Antibody substitutions against Mediator subunit 11 from Digenea

The antibody Fv covered a helical surface of Mediator of RNA polymerase II transcription subunit 11 from Digenea, where charged and polar side chains surrounded a few hydrophobic ones. All structures and binding changes here were computed from modelled interfaces, and none was measured.

Target sequence: MSSASSKDQQTVSLEARLSRLDEVERKIMLIMQHAGNALDELSKDRPTVKQVENHTHNFRVVLKEVETEMNAHISYLNQISAGLPYEGTTYAEAIDLYQAVDRLLLVKSKLYSLL

Starting Fv: VH: QVQLVQSGAEVKKPGASVKVSCKASGYDFLYYIMHWVRQAPGQGLEWMGYIFPSDDYTEYNQKFKDRVTMTRDTSTSTVYMELSSLRSEDTAVYYCARFDSEGLYLDYWGQGTLVTVSS VL: DVVMTQSPLSLPVTLGQPASISCRSSQSLQYDPDFTLLHWFQQRPGQSPRRLIYKASNRFSGVPDRFSGSGSGTDFTLKISRVEAEDVGVYYCSQALNMIFTFGGGTKVEIK

Co-folded model of the target and the binder:
């Protein structure tokens, strides 16, 4: 039961993780939008404190969501890199995932510097 | 499919506390903020606060800050809202609702829990 | 604080006829140039609220084409082009400035 079911489950699990990573990328764009909206409000002649607070609060909320999902993906990547050999993953697909994670980690670090 | 199933109706006396549960299924519980909203009889909807299940972070409506506590149990995918020092005006249906950060919207709602506060 | 005012409070309508619900906010709900923090919920009798319209005019998936939202700034409208029996219930507008959700008083749509 475990061997054949494990390979099918690993493939489905990896596809689900890549789909979740795509969602994380979209949420990072929302973070940038909220940060931009806060900066645009601050650049007005008469900025509204409530609007700045609204934009920055939404920024922090989405950032926490992304941080949670990214930590889950990083933990998974650490597991598969430590568990050799990992038959459910091809080398090329793993490299694409690492590159996406590296991009997202860089954006996370840059966003934290704006707080 | 997303489901939020809440605990059953409760009758309480003034001064007591109530703890309402909301069990989530059909999505990744840790990745979505859960809000609590209440509705007094014949009245509109009133926001109470939210919890982020991954780290137990909460934000409360200042109206309830001293009386409300939100918690979660990640092993059962369940959030809790506890309201203490109950008054008759706390009689309401209490809803959990999932937050969608893309739309800034409450997209899925629990079935509601009626809490009645009477002597 | 943002006050949301709905009218009418009660809206009896004949099956197949249009319905129109007004929502007004005490301050602008324009979040950025591209969208407005105004949402609509439907609450059928004995049920919890369900999603209907987001960003003033966008239907959620599964919401029939007969529902449409319009408006900007402080004035918003929800229209039902042809009311069906399943549309009976209370409709709420809401906003989420500062993550404090404020809701209108509701409009009860009922069949006459």
């Amino acid at each position: 039961m475990s061997s054949a079911s494990s390979k099918d489950q690993q493939t489905v699990s990896l596809e689900a993780r890549l789909s979740r990573l795509d969602e994380v990328e979209r949420k990072i764009m929302l973070i940038m939008q909220h940060a931009g909206n806060a900066l645009d409000e601050l650049s007005k002649d008469r900025p509204t404190v409530k609007q700045v607070e609204n934009h920055t609060h939404n920024f922090r909320v989405v950032l926490k969501e992304v941080e949670t999902e990214m930590n889950a993906h990083i933990s998974y990547l650490n597991q598969i890199s430590a568990g050799l050999p990992y038959e459910g993953t091809t080398y090329a697909e793993a490299i694409d995932l690492y590159q996406a994670v590296d991009r997202l980690l860089l954006v996370k670090s840059k966003l934290y510097s704006l707080l | 499919q997303v489901q939020l199933v809440q605990s059953g109706a409760e009758v309480k006396k003034p001064g007591a506390s109530v703890k309402v549960s909301c069990k989530a299924s059909g999505y990744d519980f840790l990745y979505y903020i859960m809000h609590w909203v209440r509705q007094a009889p014949g009245q509109g909807l009133e926001w109470m606060g939210y919890i982020f299940p991954s780290d137990d972070y909460t934000e409360y409506n200042q109206k309830f800050k001293d009386r409300v506590t939100m918690t979660r149990d990640t092993s059962t995918s369940t959030v809790y809202m506890e309201l203490s020092s109950l008054r008759s005006e706390d009689t309401a249906v209490y809803y959990c609702a999932r937050f969608d950060s893309e739309g800034l919207y409450l997209d899925y709602w629990g079935q509601g829990t009626l809490v009645t506060v009477s002597s | 604080d943002v006050v949301m005012t709905q009218s009418p409070l009660s809206l009896p309508v004949t099956l197949g006829q249009p319905a129109s619900i007004s929502c007004r906010s005490s301050q602008s709900l324009q979040y950025d140039p591209d969208f407005t923090l105004l949402h609509w919920f439907q609450q059928r009798p004995g049920q919890s609220p369900r999603r209907l319209i987001y960003k003033a005019s966008n239907r959620f998936s599964g919401v029939p084409d007969r529902f449409s939202g319009s408006g900007s700034g402080t004035d918003f409208t929800l229209k039902i082009s042809r009311v069906e029996a399943e549309d009976v219930g209370v409709y709420y507008c809401s906003q989420a400035l500062n993550m404090i959700f404020t809701f209108g008083g509701g409009t009860k749509v009922e069949i006459k």

Binder residues are marked HC (heavy chain) or LC (light chain) and numbered sequentially along each chain; unmarked residues belong to the target. Each candidate was made from, and compared with, the best design so far, called the incumbent.

Candidate 1. HC D28K + E59P + S101Y altered all three heavy-chain loops. HC Asp28 had formed a salt bridge with Arg20, HC Ser101 had hydrogen-bonded to Glu65, and HC Glu59 had made no lasting contact. The candidate ranked worse and could not be placed reliably. Lysine facing arginine, or crowding by tyrosine, may have contributed.

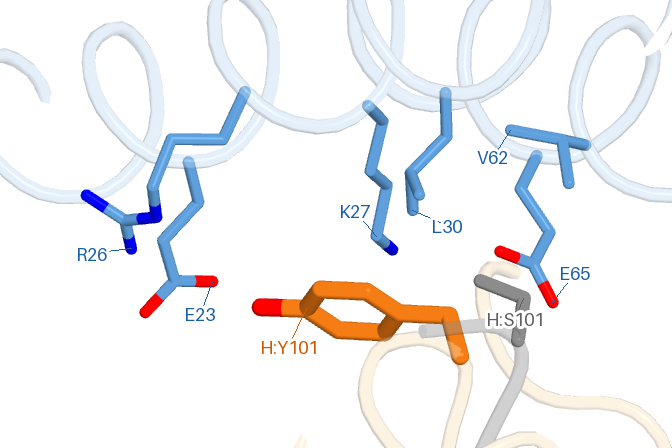
HC S101Y, overlaid on the earlier pose near Leu30, Val62 and Glu65, with the old side chain gray, the new one orange and target residues blue. In every panel, a dashed line is a polar contact in that particular model; some don't hold up in repeat predictions, and the text doesn't count them.

Candidate 2. HC D55Y + LC L37F replaced a CDR-H2 aspartate paired with Lys64 and a CDR-L1 leucine without steady contact. Predicted affinity decreased, and the pose was uncertain. Tyrosine could not supply the charge for Lys64, a plausible cost.

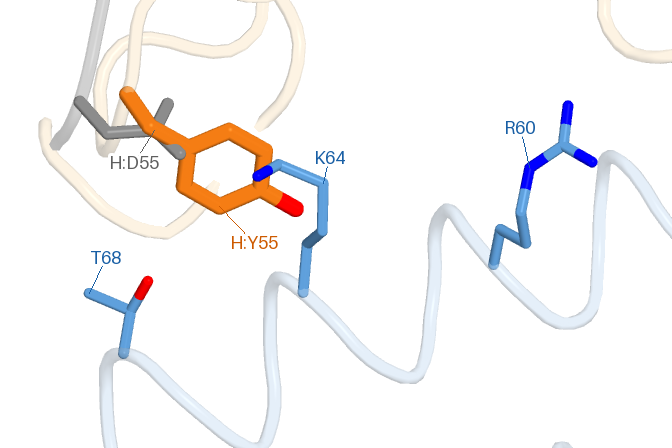
HC D55Y, overlaid on the earlier pose beside Arg60, Lys64 and Thr68.

Candidate 3. In CDR-H1, HC D28S + Y32F changed the partner of Arg20 and a tyrosine that grazed Glu23. This ranked worse, with no dependable pose. Removing a carboxylate and a hydroxyl perhaps left this charged patch poorly matched.

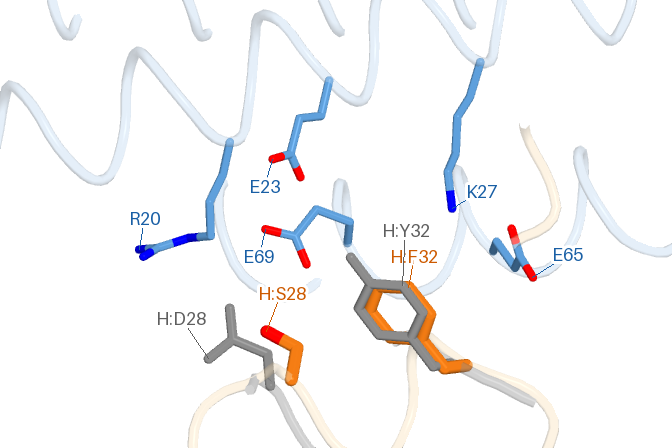
HC D28S + Y32F near Arg20, Glu23 and Lys27.

Candidate 4. HC Y50E + F52L + Y57I exchanged the aromatics of CDR-H2. HC Tyr50 had hydrogen-bonded to His57, HC Phe52 had rested against Lys64 and Glu65, and HC Tyr57 had brushed Lys64. Predicted affinity decreased, and no trustworthy pose emerged. The rings probably covered these long target side chains better than their replacements could.

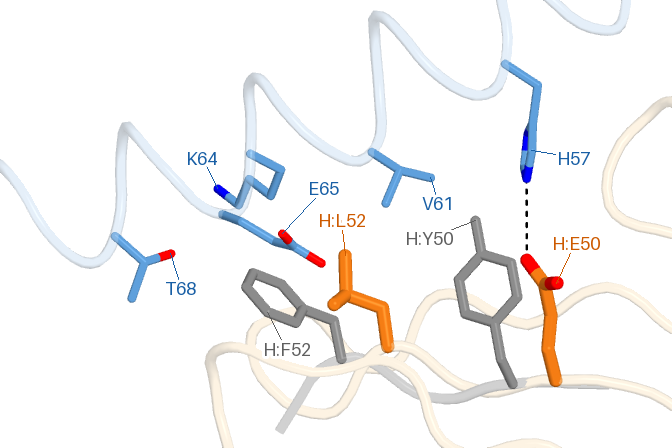
HC F52L + Y50E with His57, Val61, Lys64 and Glu65.

Candidate 5. HC F99Y + LC N98E changed a CDR-H3 residue lightly touching Val61 and a CDR-L3 residue lightly touching Glu53 and Asn54. The pair ranked better and became the incumbent. LC Glu98 formed a salt bridge with Lys50, packed against it and Asn54, and made a backbone hydrogen bond to Asn54. HC Tyr99 only grazed Asn58, on which HC Leu104 stopped packing. The new charge pair likely outweighed repulsion from nearby Glu53, though neither substitution was tried alone.

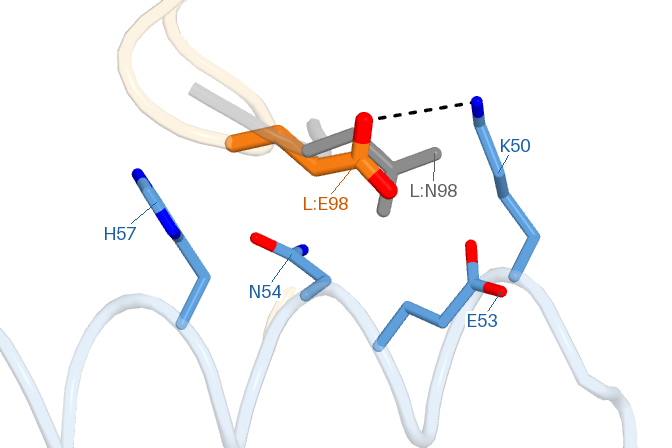
LC N98E among Lys50, Glu53, Asn54 and His57.

Candidate 6. HC S54I + Y57G + S101D replaced the serines hydrogen-bonded to Thr68 and Glu65, plus the tyrosine skimming Lys64. It ranked far worse, and its placement was unresolved. Isoleucine had no hydroxyl for Thr68, and aspartate may have repelled Glu65.

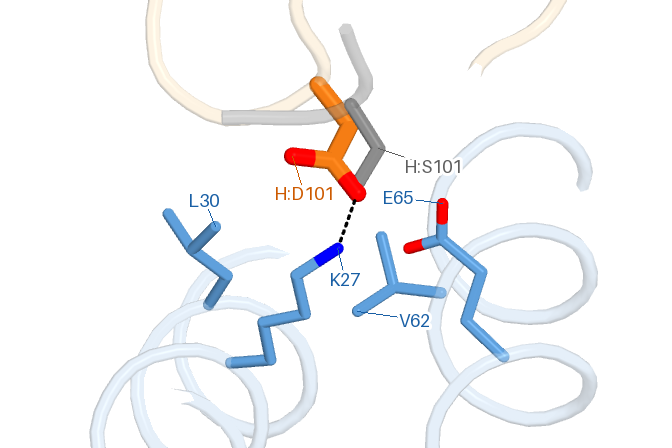
HC S101D near Lys27, Val62 and Glu65.

Candidate 7. HC D28L + LC F35L substituted the aspartate bridging to Arg20 and a CDR-L1 phenylalanine in marginal contact with Gln33. Predicted affinity decreased sharply, with no reliable pose. Leucine seemed a poor partner for arginine, but the blame could not be divided.

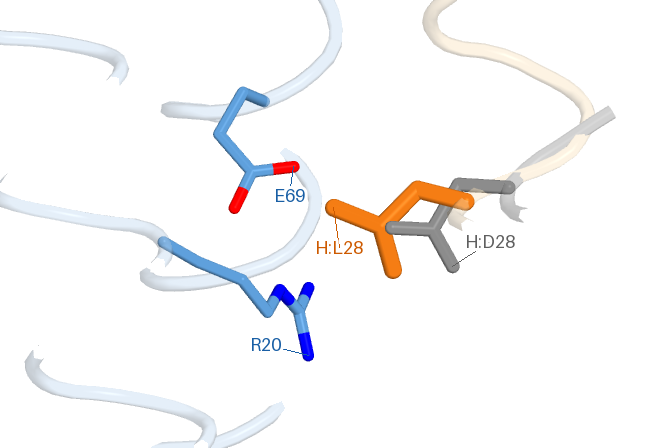
HC D28L with Arg20 and Glu69.

Candidate 8. LC Y31L + L97Q involved a CDR-L1 tyrosine that hydrogen-bonded to His34, His55 and Asn58 and lay against both histidines and Asn54. LC Leu97 had only skimmed Asn54. The candidate ranked worse and lacked a credible pose. Leucine presumably could not reproduce what the ring and hydroxyl did together.

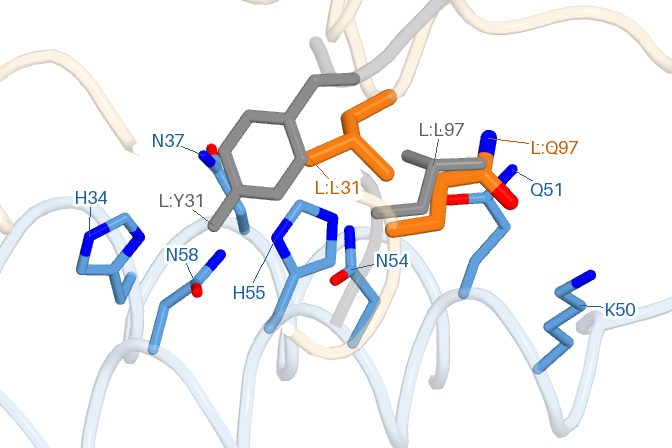
LC Y31L + L97Q around His34, Asn54, His55 and Asn58.

Candidate 9. HC Y31F + LC D32N + LC M99L made conservative changes. HC Tyr31 had packed against Thr68 and Glu69, LC Asp32 had packed against and hydrogen-bonded to Asn37, and LC Met99 had covered His57 and Val61. Predicted affinity increased, and all three were carried forward. Their packing persisted, while the hydrogen bond to Asn37 and the LC Glu98 backbone bond to Asn54 disappeared. The contacts did not explain the gain.

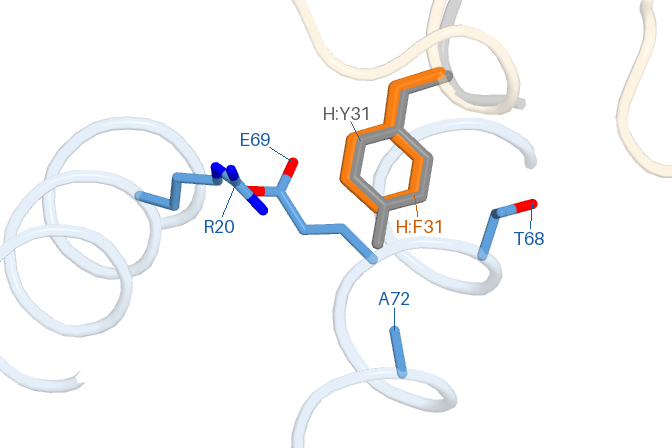
HC Y31F beside Thr68, Glu69 and Ala72.

Candidate 10. HC D28G + S54D + D55G changed the partners of Arg20, Thr68 and Lys64, respectively. It ranked worse than the incumbent. HC Asp54 kept the hydrogen bond and packing at Thr68, but HC Gly28 scarcely reached Arg20 and HC Gly55 lost Lys64. The missing salt bridges were the likeliest cause.

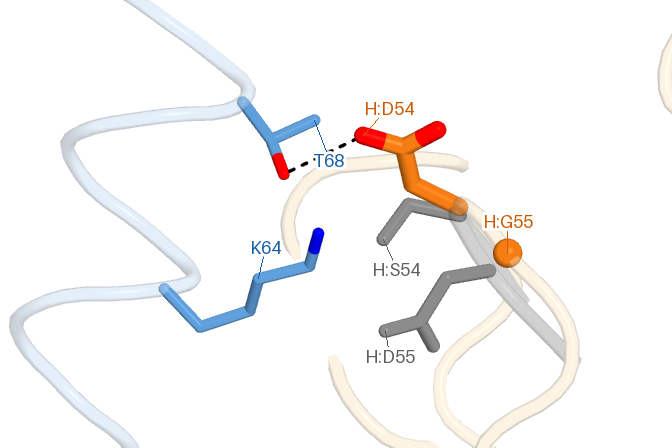
HC S54D + D55G with Lys64 and Thr68.

Candidate 11. HC Y50I + Y99G + S101N replaced the hydrogen-bonding partners of His57 and Glu65 and the tyrosine grazing Asn58. Predicted affinity decreased greatly, and the pose was indeterminate. Losing both rings may have hollowed the binding surface, and asparagine may have fitted less well than serine.

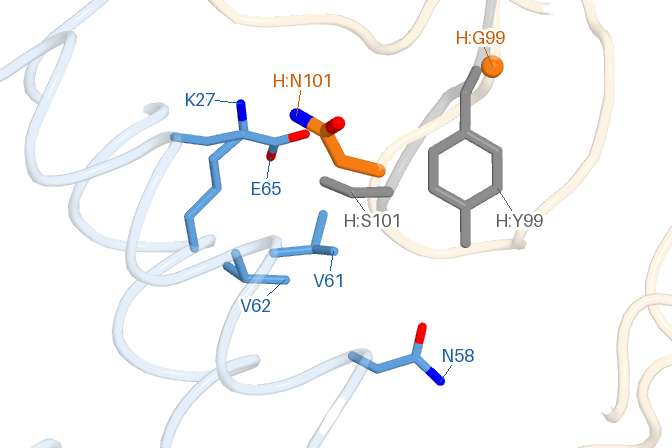
HC S101N + Y99G, overlaid on the earlier pose near Asn58, Val61 and Glu65.

Candidate 12. HC L30Y + L104F enlarged two leucines, the first brushing Thr68 and the second His34 and Asn58. The result ranked worse. HC Phe104 now packed against His34 and Asn58, while HC Tyr30 remained marginal. The added contact did not account for the decline; a bulky ring might have strained either loop.

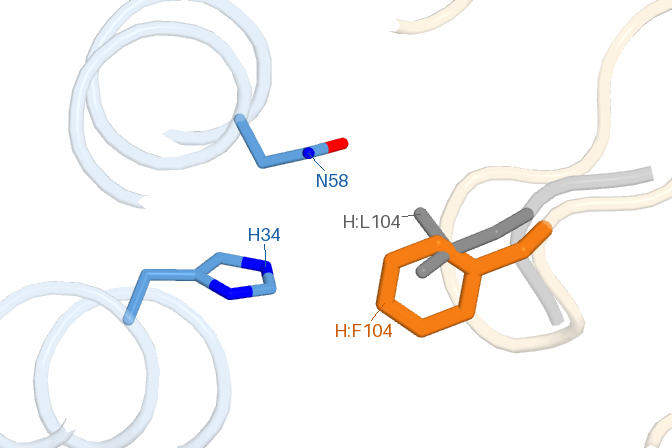
HC L104F beside His34 and Asn58.

Candidate 13. HC I33V + HC D107E + LC F35E shortened a CDR-H1 residue packed against Val61 and changed two without steady contact. This ranked better and took over as incumbent. HC Val33 only grazed Val61 and Glu65, and neither glutamate engaged the target. LC Tyr31 and LC Leu97 stopped packing against Asn54, while LC Glu98 no longer sat close to Glu53. Reduced repulsion may have helped, though that link was indirect.

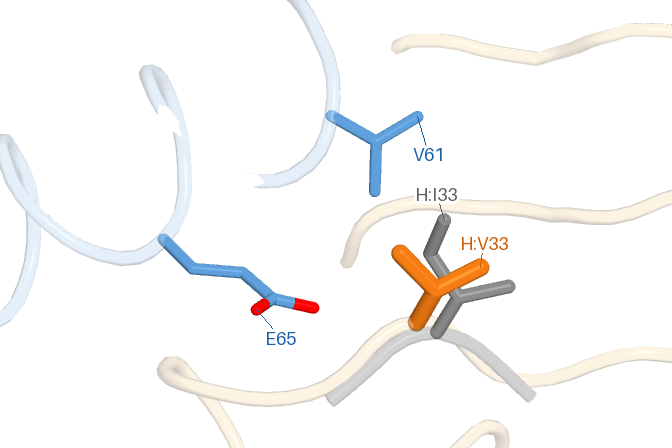
HC I33V with Val61 and Glu65.

Candidate 14. HC F52S + HC D55N + LC Y31M replaced the ring over Lys64 and Glu65, the charge paired with Lys64, and the tyrosine bonded to His34, His55 and Asn58. It ranked far worse, without a dependable pose. Several anchors were probably lost at once.

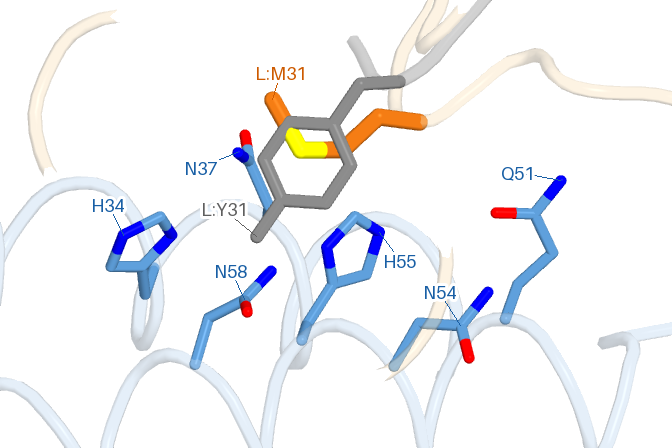
LC Y31M among His34, Asn54, His55 and Asn58.

Candidate 15. HC F29L + L30T + G103L changed CDR-H1 and CDR-H3 residues, of which only HC Leu30 touched the target, faintly, at Thr68. Predicted affinity increased, and the substitutions were kept. HC Thr30 still grazed Thr68, and the new leucines made no steady contact. LC Tyr31 and LC Leu97 regained Asn54 packing, but LC Glu98 neared Glu53 again and HC Asp28 lost its salt bridge. The contacts offered no clear explanation; loop shape may have mattered.

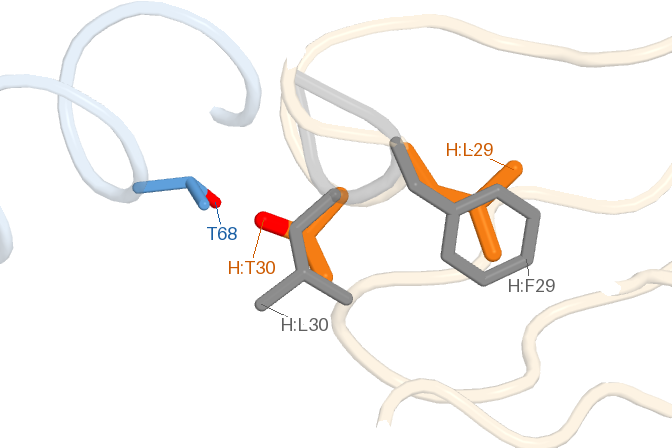
HC L30T + F29L near Thr68.

Candidate 15 was the best overall, ranking far better than the start with a confidently predicted interface. It carried HC F29L + L30T + Y31F + I33V + F99Y + G103L + D107E and LC D32N + F35E + N98E + M99L.

Final Fv: VH: QVQLVQSGAEVKKPGASVKVSCKASGYDLTFYVMHWVRQAPGQGLEWMGYIFPSDDYTEYNQKFKDRVTMTRDTSTSTVYMELSSLRSEDTAVYYCARYDSELLYLEYWGQGTLVTVSS VL: DVVMTQSPLSLPVTLGQPASISCRSSQSLQYNPDETLLHWFQQRPGQSPRRLIYKASNRFSGVPDRFSGSGSGTDFTLKISRVEAEDVGVYYCSQALELIFTFGGGTKVEIK

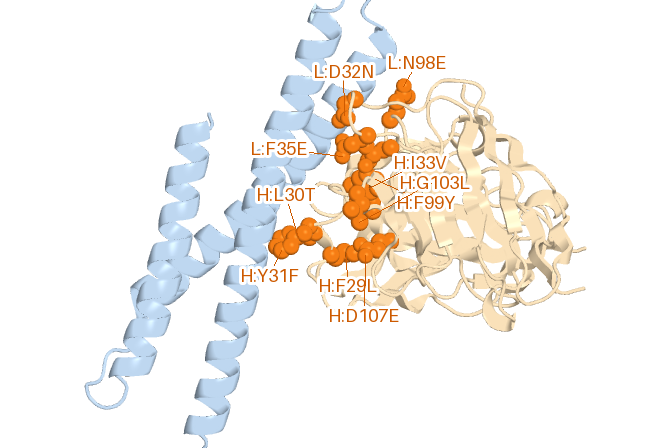
The final complex, with the target pale blue, the binder pale orange and side chains differing from the start as orange spheres.

The predictions favored aromatics along the helical surface: LC Tyr31 among His34, His55 and Asn58, HC Tyr50 at His57, HC Phe52 over Lys64 and Glu65, and HC Phe31 against Thr68, Glu69 and Ala72. LC Leu99 suited His57 and Val61. Acids met the target's bases, HC Asp55 at Lys64, LC Glu98 at Lys50 and the never-varied HC Glu102 at Arg26. Small hydroxyls, HC Ser54 and HC Ser101, served Thr68 and Glu65. Every candidate replacing HC Asp28 ranked worse, although its salt bridge was absent at the end, when HC Tyr32 hydrogen-bonded to Arg20 and Glu23.

Since substitutions always came in groups, individual preferences remained inferences. The predictions argued against replacing the anchoring rings with nonaromatic residues, neutralizing HC Asp55, enlarging HC Ser101, or assuming that added bulk would help. They favored keeping those anchors while making conservative swaps and adjusting residues at the margins.